The binder covers a patch of a flowering-plant X8 domain-containing protein where proline-containing loops run alongside strands and helices. It is an 85-residue minibinder that meets this surface with helices 1 and 4. All structures and outcomes here are computed predictions, and none has been tested experimentally.

Target sequence: MAKLPALCLCLLIFSSKTWCIAKPSTDETALQNNIEYACPLVDCSKFLQPGCPCFEPDNRMNHASVAMNVFYQRNGRNKWNCDFNNSGLITLTDPSYGGCVFE

Starting binder: GLTAEERRRRRRREREELFELIQRRRRSGGYLSDEEIERLIEEDPVLRETRRELQELENSPDDRAYDEALDLLVWFIIMRGYRRQ

Each trial makes one or more swaps in the running best, which at first is the starting binder. Swaps always refer to binder residues.

Trial 1 makes p.Arg83Gln at the end of helix 4, where the arginine rests against target Tyr97. The swap leaves predicted binding as is and is not kept. Glutamine rests on the same tyrosine, which suggests that this contact needs no positive charge.

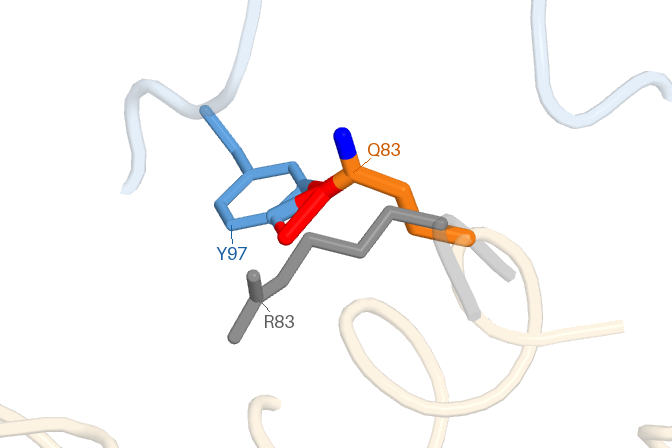
Close-up of p.Arg83Gln by target Tyr97, with the old side chain gray, the new one orange and target residues blue. Each close-up shows one of several predicted models, with close polar atoms joined by dashes; the text goes by what most predictions agree on, which may be fewer bonds.

Trial 2 combines p.Asp71Asn, p.Phe76Lys and p.Tyr82Met in helix 4. Asp71 lies against target Pro24, Phe76 covers target Thr93 and Pro95, and Tyr82 meets target Pro57 and hydrogen-bonds to Asn59. With these swaps in place, the binder is predicted to underperform the running best. Asn71 keeps its contact, but Lys76 only grazes target Thr93 and Asp94, and Met82 touches Asn59 without a hydrogen bond. Losing that bond and some packing may hurt, though no single swap can be blamed.

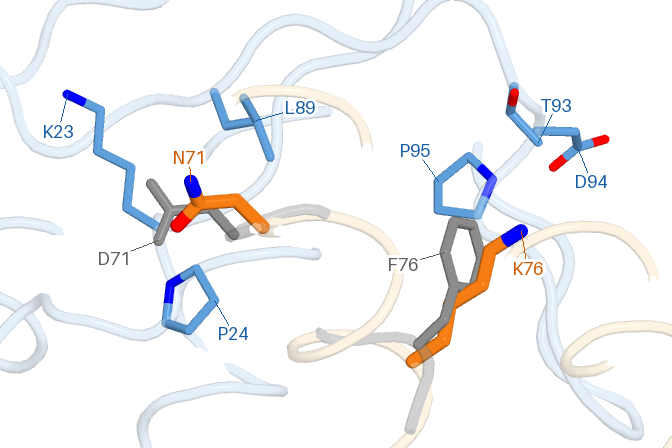
The swaps p.Asp71Asn and p.Phe76Lys, with target Pro24, Thr93, Asp94 and Pro95.

Trial 3 applies p.Leu18Gln to helix 1, where the leucine touches target Ser25. Predicted affinity holds steady, and the swap is set aside. Glutamine just brushes target Pro24, so the leucine's contact probably contributes little.

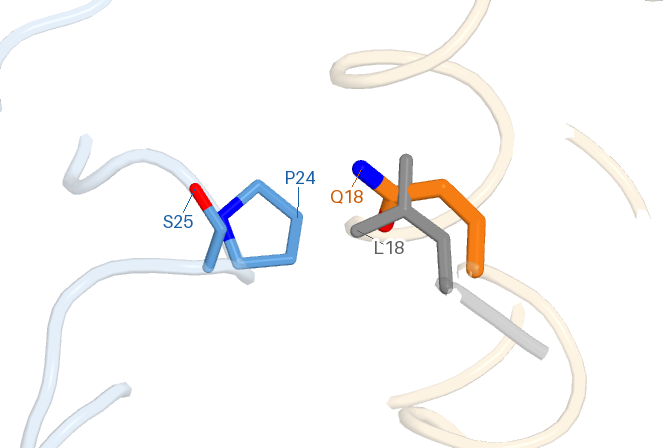
The swap p.Leu18Gln beside target Pro24 and Ser25.

Trial 4 makes p.Phe76Met, replacing the ring that covers target Thr93 and Pro95. Put simply, the binder is expected to stick just as before, and the running best stands. Methionine finds no lasting contact with the target, so the ring's packing seems dispensable.

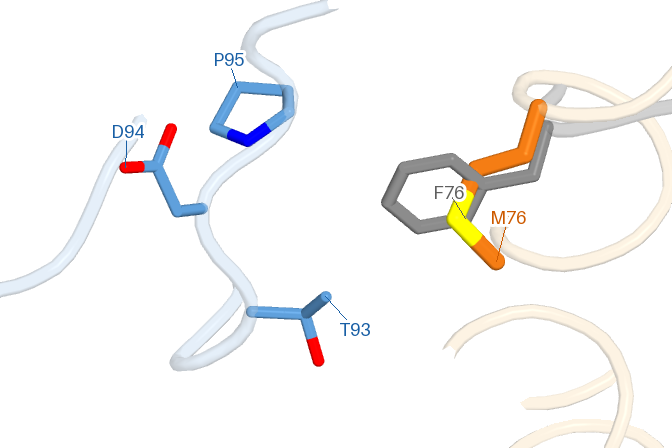
The swap p.Phe76Met near target Thr93, Asp94 and Pro95.

Trial 5 replaces the same ring over target Thr93 and Pro95 through p.Phe76Leu. This strengthens predicted binding and gives a new running best. Leucine hardly reaches Thr93, while binder Arg80 gains a hydrogen bond to the backbone of target Ser96. Since methionine also gives up the ring's contacts and brings no gain, removing the ring is not the whole explanation. Leucine's compact, branched shape may help the helix settle.

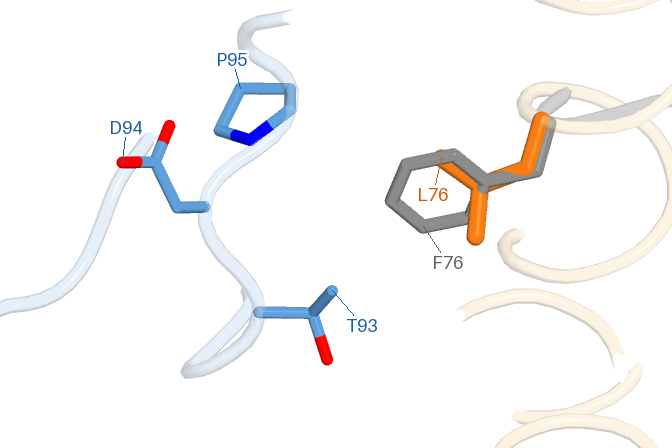
The swap p.Phe76Leu near target Thr93, Asp94 and Pro95.

Trial 6 brings together p.Leu21Phe in helix 1 and p.Leu72Phe and p.Arg80Val in helix 4. Leu21 touches target Ser25, Leu72 sits on target Thr91, and Arg80 bonds to the backbone of target Ser96. The modelled binder falls far short of the running best. Phe21 stays on Ser25, Phe72 spreads across target Ile21, Thr91, Thr93 and Pro95, and Val80 loses touch. Binder Ile78 and Met79 also leave target Met61. The larger ring at 72 may pry the helix away, but the swaps' effects cannot be separated.

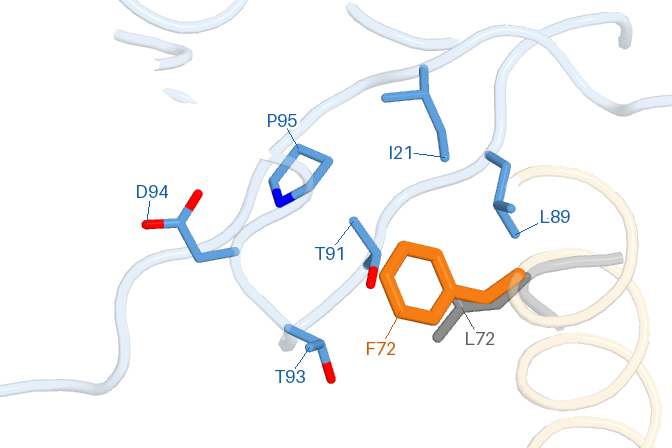
The swap p.Leu72Phe among target Ile21, Thr91, Thr93 and Pro95.

Trial 7 makes p.Asp71Asn alone, at the aspartate lying against target Pro24. Computed affinity is essentially unchanged, and the swap is not kept. Asparagine sits on the same proline, suggesting that charge matters little in a side chain this short.

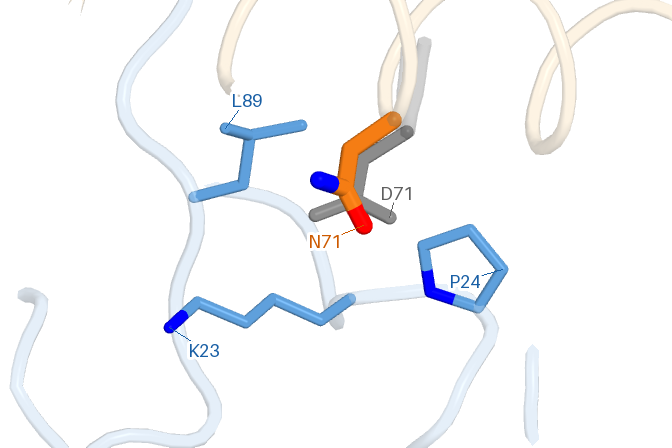
The swap p.Asp71Asn by target Lys23, Pro24 and Leu89.

Trial 8 applies p.Glu42Arg to helix 2, where the glutamate has no stable target contact. The binder is predicted to hold on as before, so the running best stays. Arginine also lies away from the interface, which likely makes the charge reversal harmless.

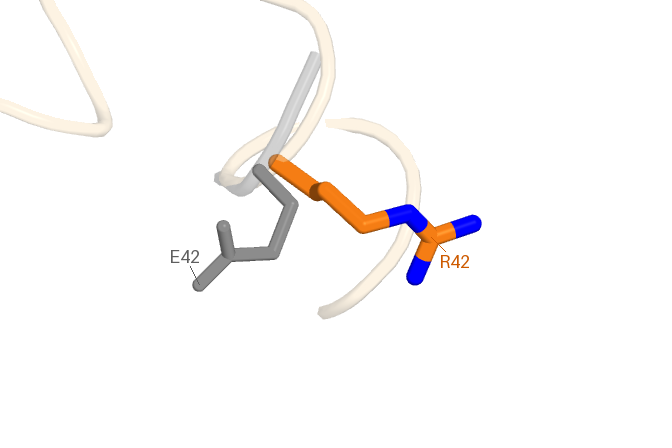
The swap p.Glu42Arg, with no target residue close enough to draw.

Trial 9 makes p.Leu72Gln, where the leucine sits on target Thr91. The swap weakens predicted binding, even though glutamine hydrogen-bonds to target Thr91 and Thr93. A polar group must shed water to enter an interface, and these bonds may not repay that cost or replace the leucine's nonpolar packing.

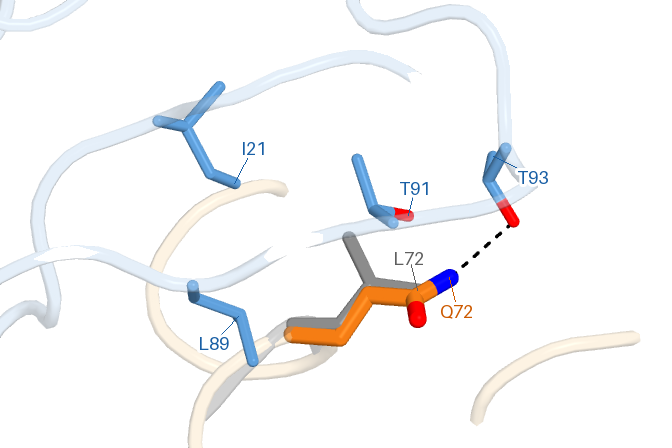
The swap p.Leu72Gln beside target Thr91 and Thr93.

Trial 10 makes p.Asp71Glu, again at the aspartate against target Pro24. With it in place, the binder is predicted to outbind the running best and takes its place. Glutamate lies along target Lys23 and Pro24 and hydrogen-bonds to both the backbone and side chain of Ser25. Binder Tyr82 also gains a hydrogen bond to target Glu56. Reach is the likely advantage, since neither aspartate nor the equally short asparagine makes the Ser25 bonds.

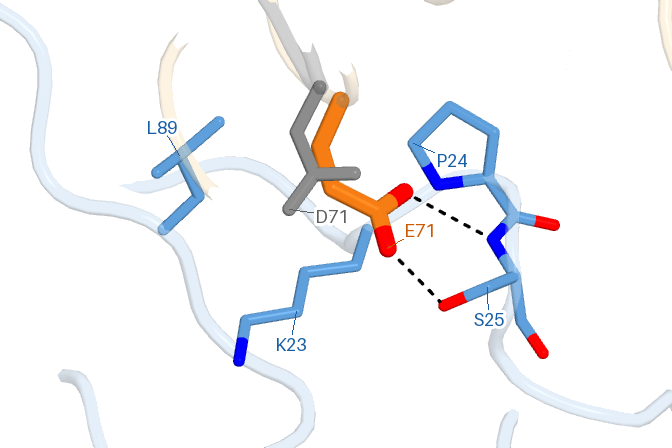
The swap p.Asp71Glu with target Lys23, Pro24 and Ser25.

Trial 11 applies p.Trp75Glu to the middle of helix 4. The tryptophan nestles among target Ile21, Pro24, Met61, Ser65, Pro95 and Phe102 and hydrogen-bonds to Ser65. Predicted affinity falls sharply, and the binder can no longer be placed reliably on the target. A smaller, charged side chain probably cannot fill this largely nonpolar pocket or tolerate burial in it.

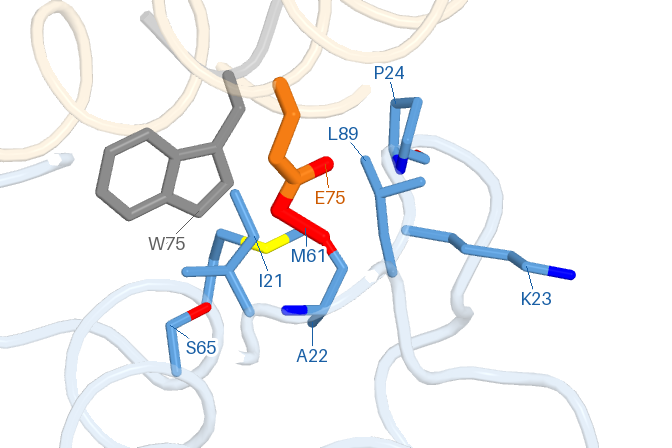
The swap p.Trp75Glu with target Ile21, Pro24, Met61 and Ser65.

Trial 12 makes p.Arg83Ala, where the arginine now rests on target Gly98. In the prediction, the binder sticks about as well as before, and the swap is dropped. Alanine only skims target Tyr97 and Gly98, so a long side chain seems optional here.

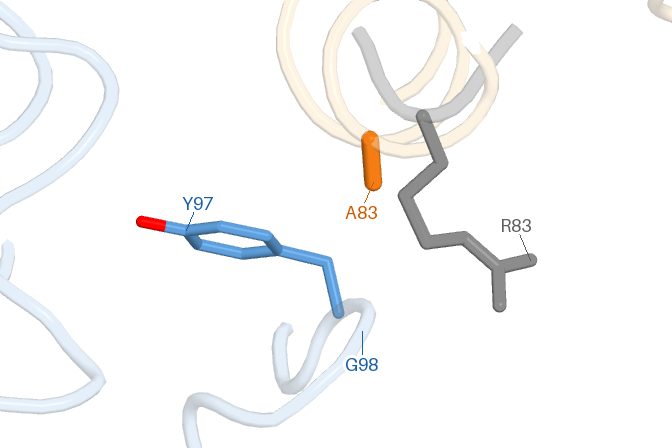
The swap p.Arg83Ala near target Tyr97 and Gly98.

Trial 13 combines p.Val74Gly, p.Arg80Glu and p.Arg83Glu in helix 4. Val74 presses on target Pro24, Arg80 by now only grazes target Ser96, and Arg83 rests on target Gly98. Together the swaps weaken predicted binding. Gly74 scarcely meets Pro24, Glu80 makes no lasting contact, and Glu83 lies on target Tyr97, while binder Tyr82 loses its bond to target Glu56. Glycine may cost both packing and helix stability, but the two charge reversals could also contribute.

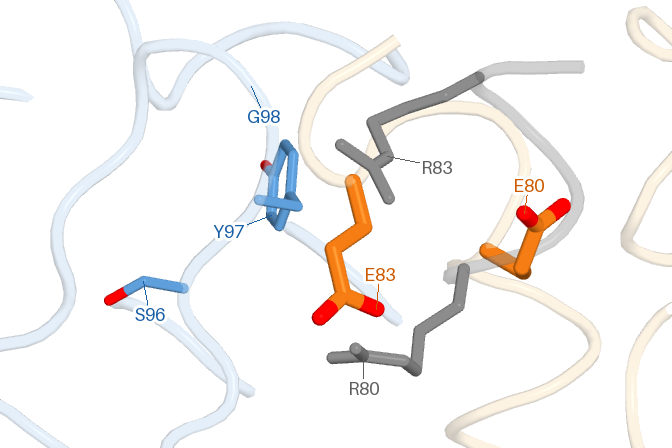
The swaps p.Arg83Glu and p.Arg80Glu near target Ser96, Tyr97 and Gly98, with the old binder laid onto the new pose.

Trial 14 makes p.Arg27Thr in the loop after helix 1, where the arginine has no settled target contact. The modelled binder matches the running best without replacing it. Threonine does reach target Pro57 and Asn59, but this peripheral contact seems to add little.

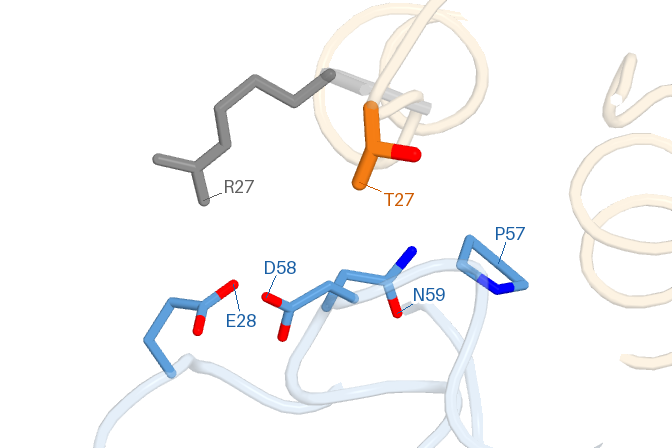
The swap p.Arg27Thr by target Pro57 and Asn59.

Trial 15 applies p.Ser28Asp to the neighboring loop residue, which also lacks a regular target contact. Expected affinity stays level, and the swap is not kept. Aspartate does not engage the target either, which probably explains the tolerance.

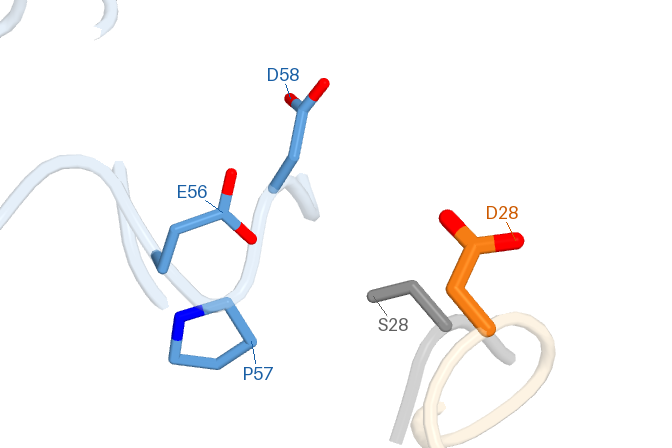
The swap p.Ser28Asp with target Glu56, Pro57 and Asp58.

Trial 16 makes p.Leu72Pro, where the leucine now sits on target Leu89 and Thr91. Put simply, the binder is predicted to stick far less tightly. Proline touches the same residues, but binder Glu71 loses its hydrogen bonds to target Ser25, and binder Glu68 leaves Leu89. Proline cannot donate a backbone hydrogen bond, so it likely distorts helix 4 and displaces its neighbors.

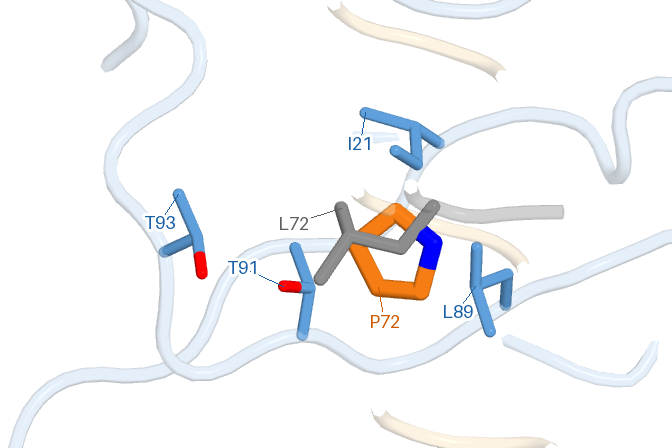
The swap p.Leu72Pro beside target Leu89 and Thr91.

Trial 17 combines p.Arg25Tyr in helix 1 with p.Trp75Tyr and p.Arg83Gln in helix 4. Arg25 forms a salt bridge with target Glu28, bonds to the backbone of Pro24 and touches Met61. Trp75 fills the pocket around target Ser65, and Arg83 rests on target Gly98. The set strengthens predicted binding and becomes the running best.

Tyr25 trades the polar bonds for packing on target Asn59 and Met61. Tyr75 gives up target Pro95 and Phe102 but keeps Ile21, Pro24, Met61 and the hydrogen bond to Ser65. Gln83 meets target Tyr97 and Gly98. Unlike glutamate, tyrosine at 75 preserves an uncharged ring, which probably suits the pocket. Because p.Arg83Gln alone was neutral earlier, the tyrosines are plausible sources of the gain, though neither is tested alone.

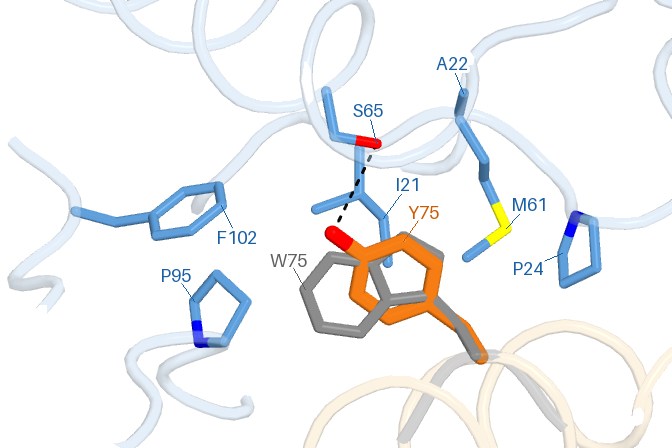
The swap p.Trp75Tyr among target Ile21, Pro24, Met61, Ser65, Pro95 and Phe102.

Trial 18 brings together p.Leu72Pro, p.Arg80His and p.Tyr82Lys in helix 4. Leu72 sits on target Leu89 and Thr91, Arg80 brushes target Ser96, and Tyr82 lies on target Pro57. With these swaps, the binder is predicted to do far worse than the running best, and no dependable bound arrangement emerges. The proline, damaging on its own earlier, may be enough to explain this, so the other swaps cannot be judged.

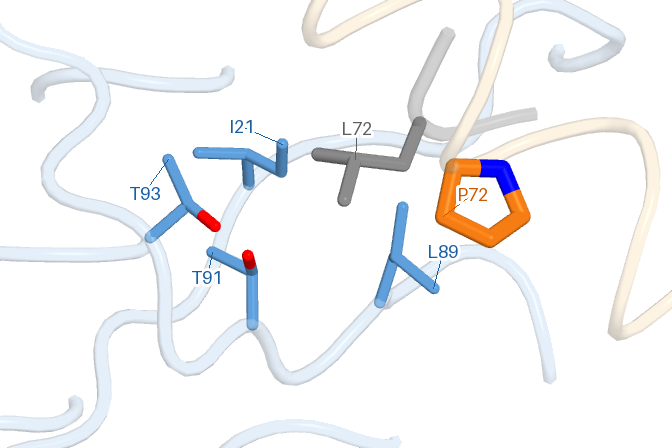
The swap p.Leu72Pro with target Ile21, Leu89, Thr91 and Thr93.

The best design overall comes from trial 17 and carries p.Arg25Tyr, p.Asp71Glu, p.Trp75Tyr, p.Phe76Leu and p.Arg83Gln. It is predicted to bind far better than the starting binder, with a confidently modelled interface.

Final binder: GLTAEERRRRRRREREELFELIQRYRRSGGYLSDEEIERLIEEDPVLRETRRELQELENSPDDRAYDEALELLVYLIIMRGYQRQ

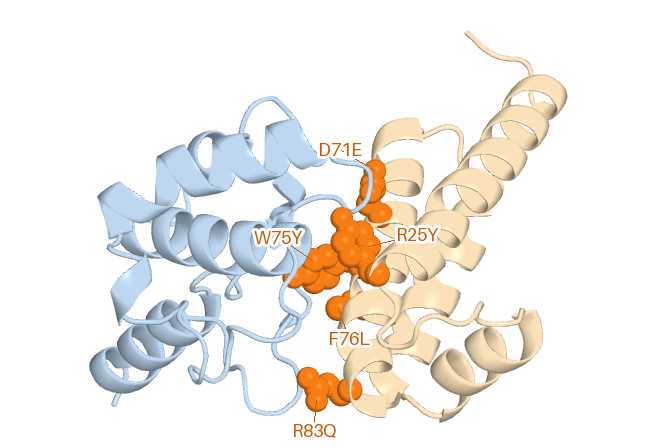
The whole final complex, with the target pale blue, the binder pale orange and side chains that differ from the start as orange spheres.

The predictions favor an intact helix 4 anchored by an aromatic residue at binder position 75, either tyrosine or tryptophan, that packs among target Ile21, Pro24 and Met61 and hydrogen-bonds to Ser65. They favor glutamate at 71 to reach target Ser25, leucine at 72 against target Leu89 and Thr91, and leucine at 76. The best design also has binder Leu21 and Val74 on target Pro24, binder Tyr25, Ile78 and Met79 on target Met61, and binder Tyr82 on target Pro57, though none of these is tested alone. Binder positions 18, 27, 28, 42 and 83 tolerate the single swaps tried. The predictions argue against glutamate at 75, against proline or glutamine at 72, and against assuming that extra contacts or hydrogen bonds mean tighter binding.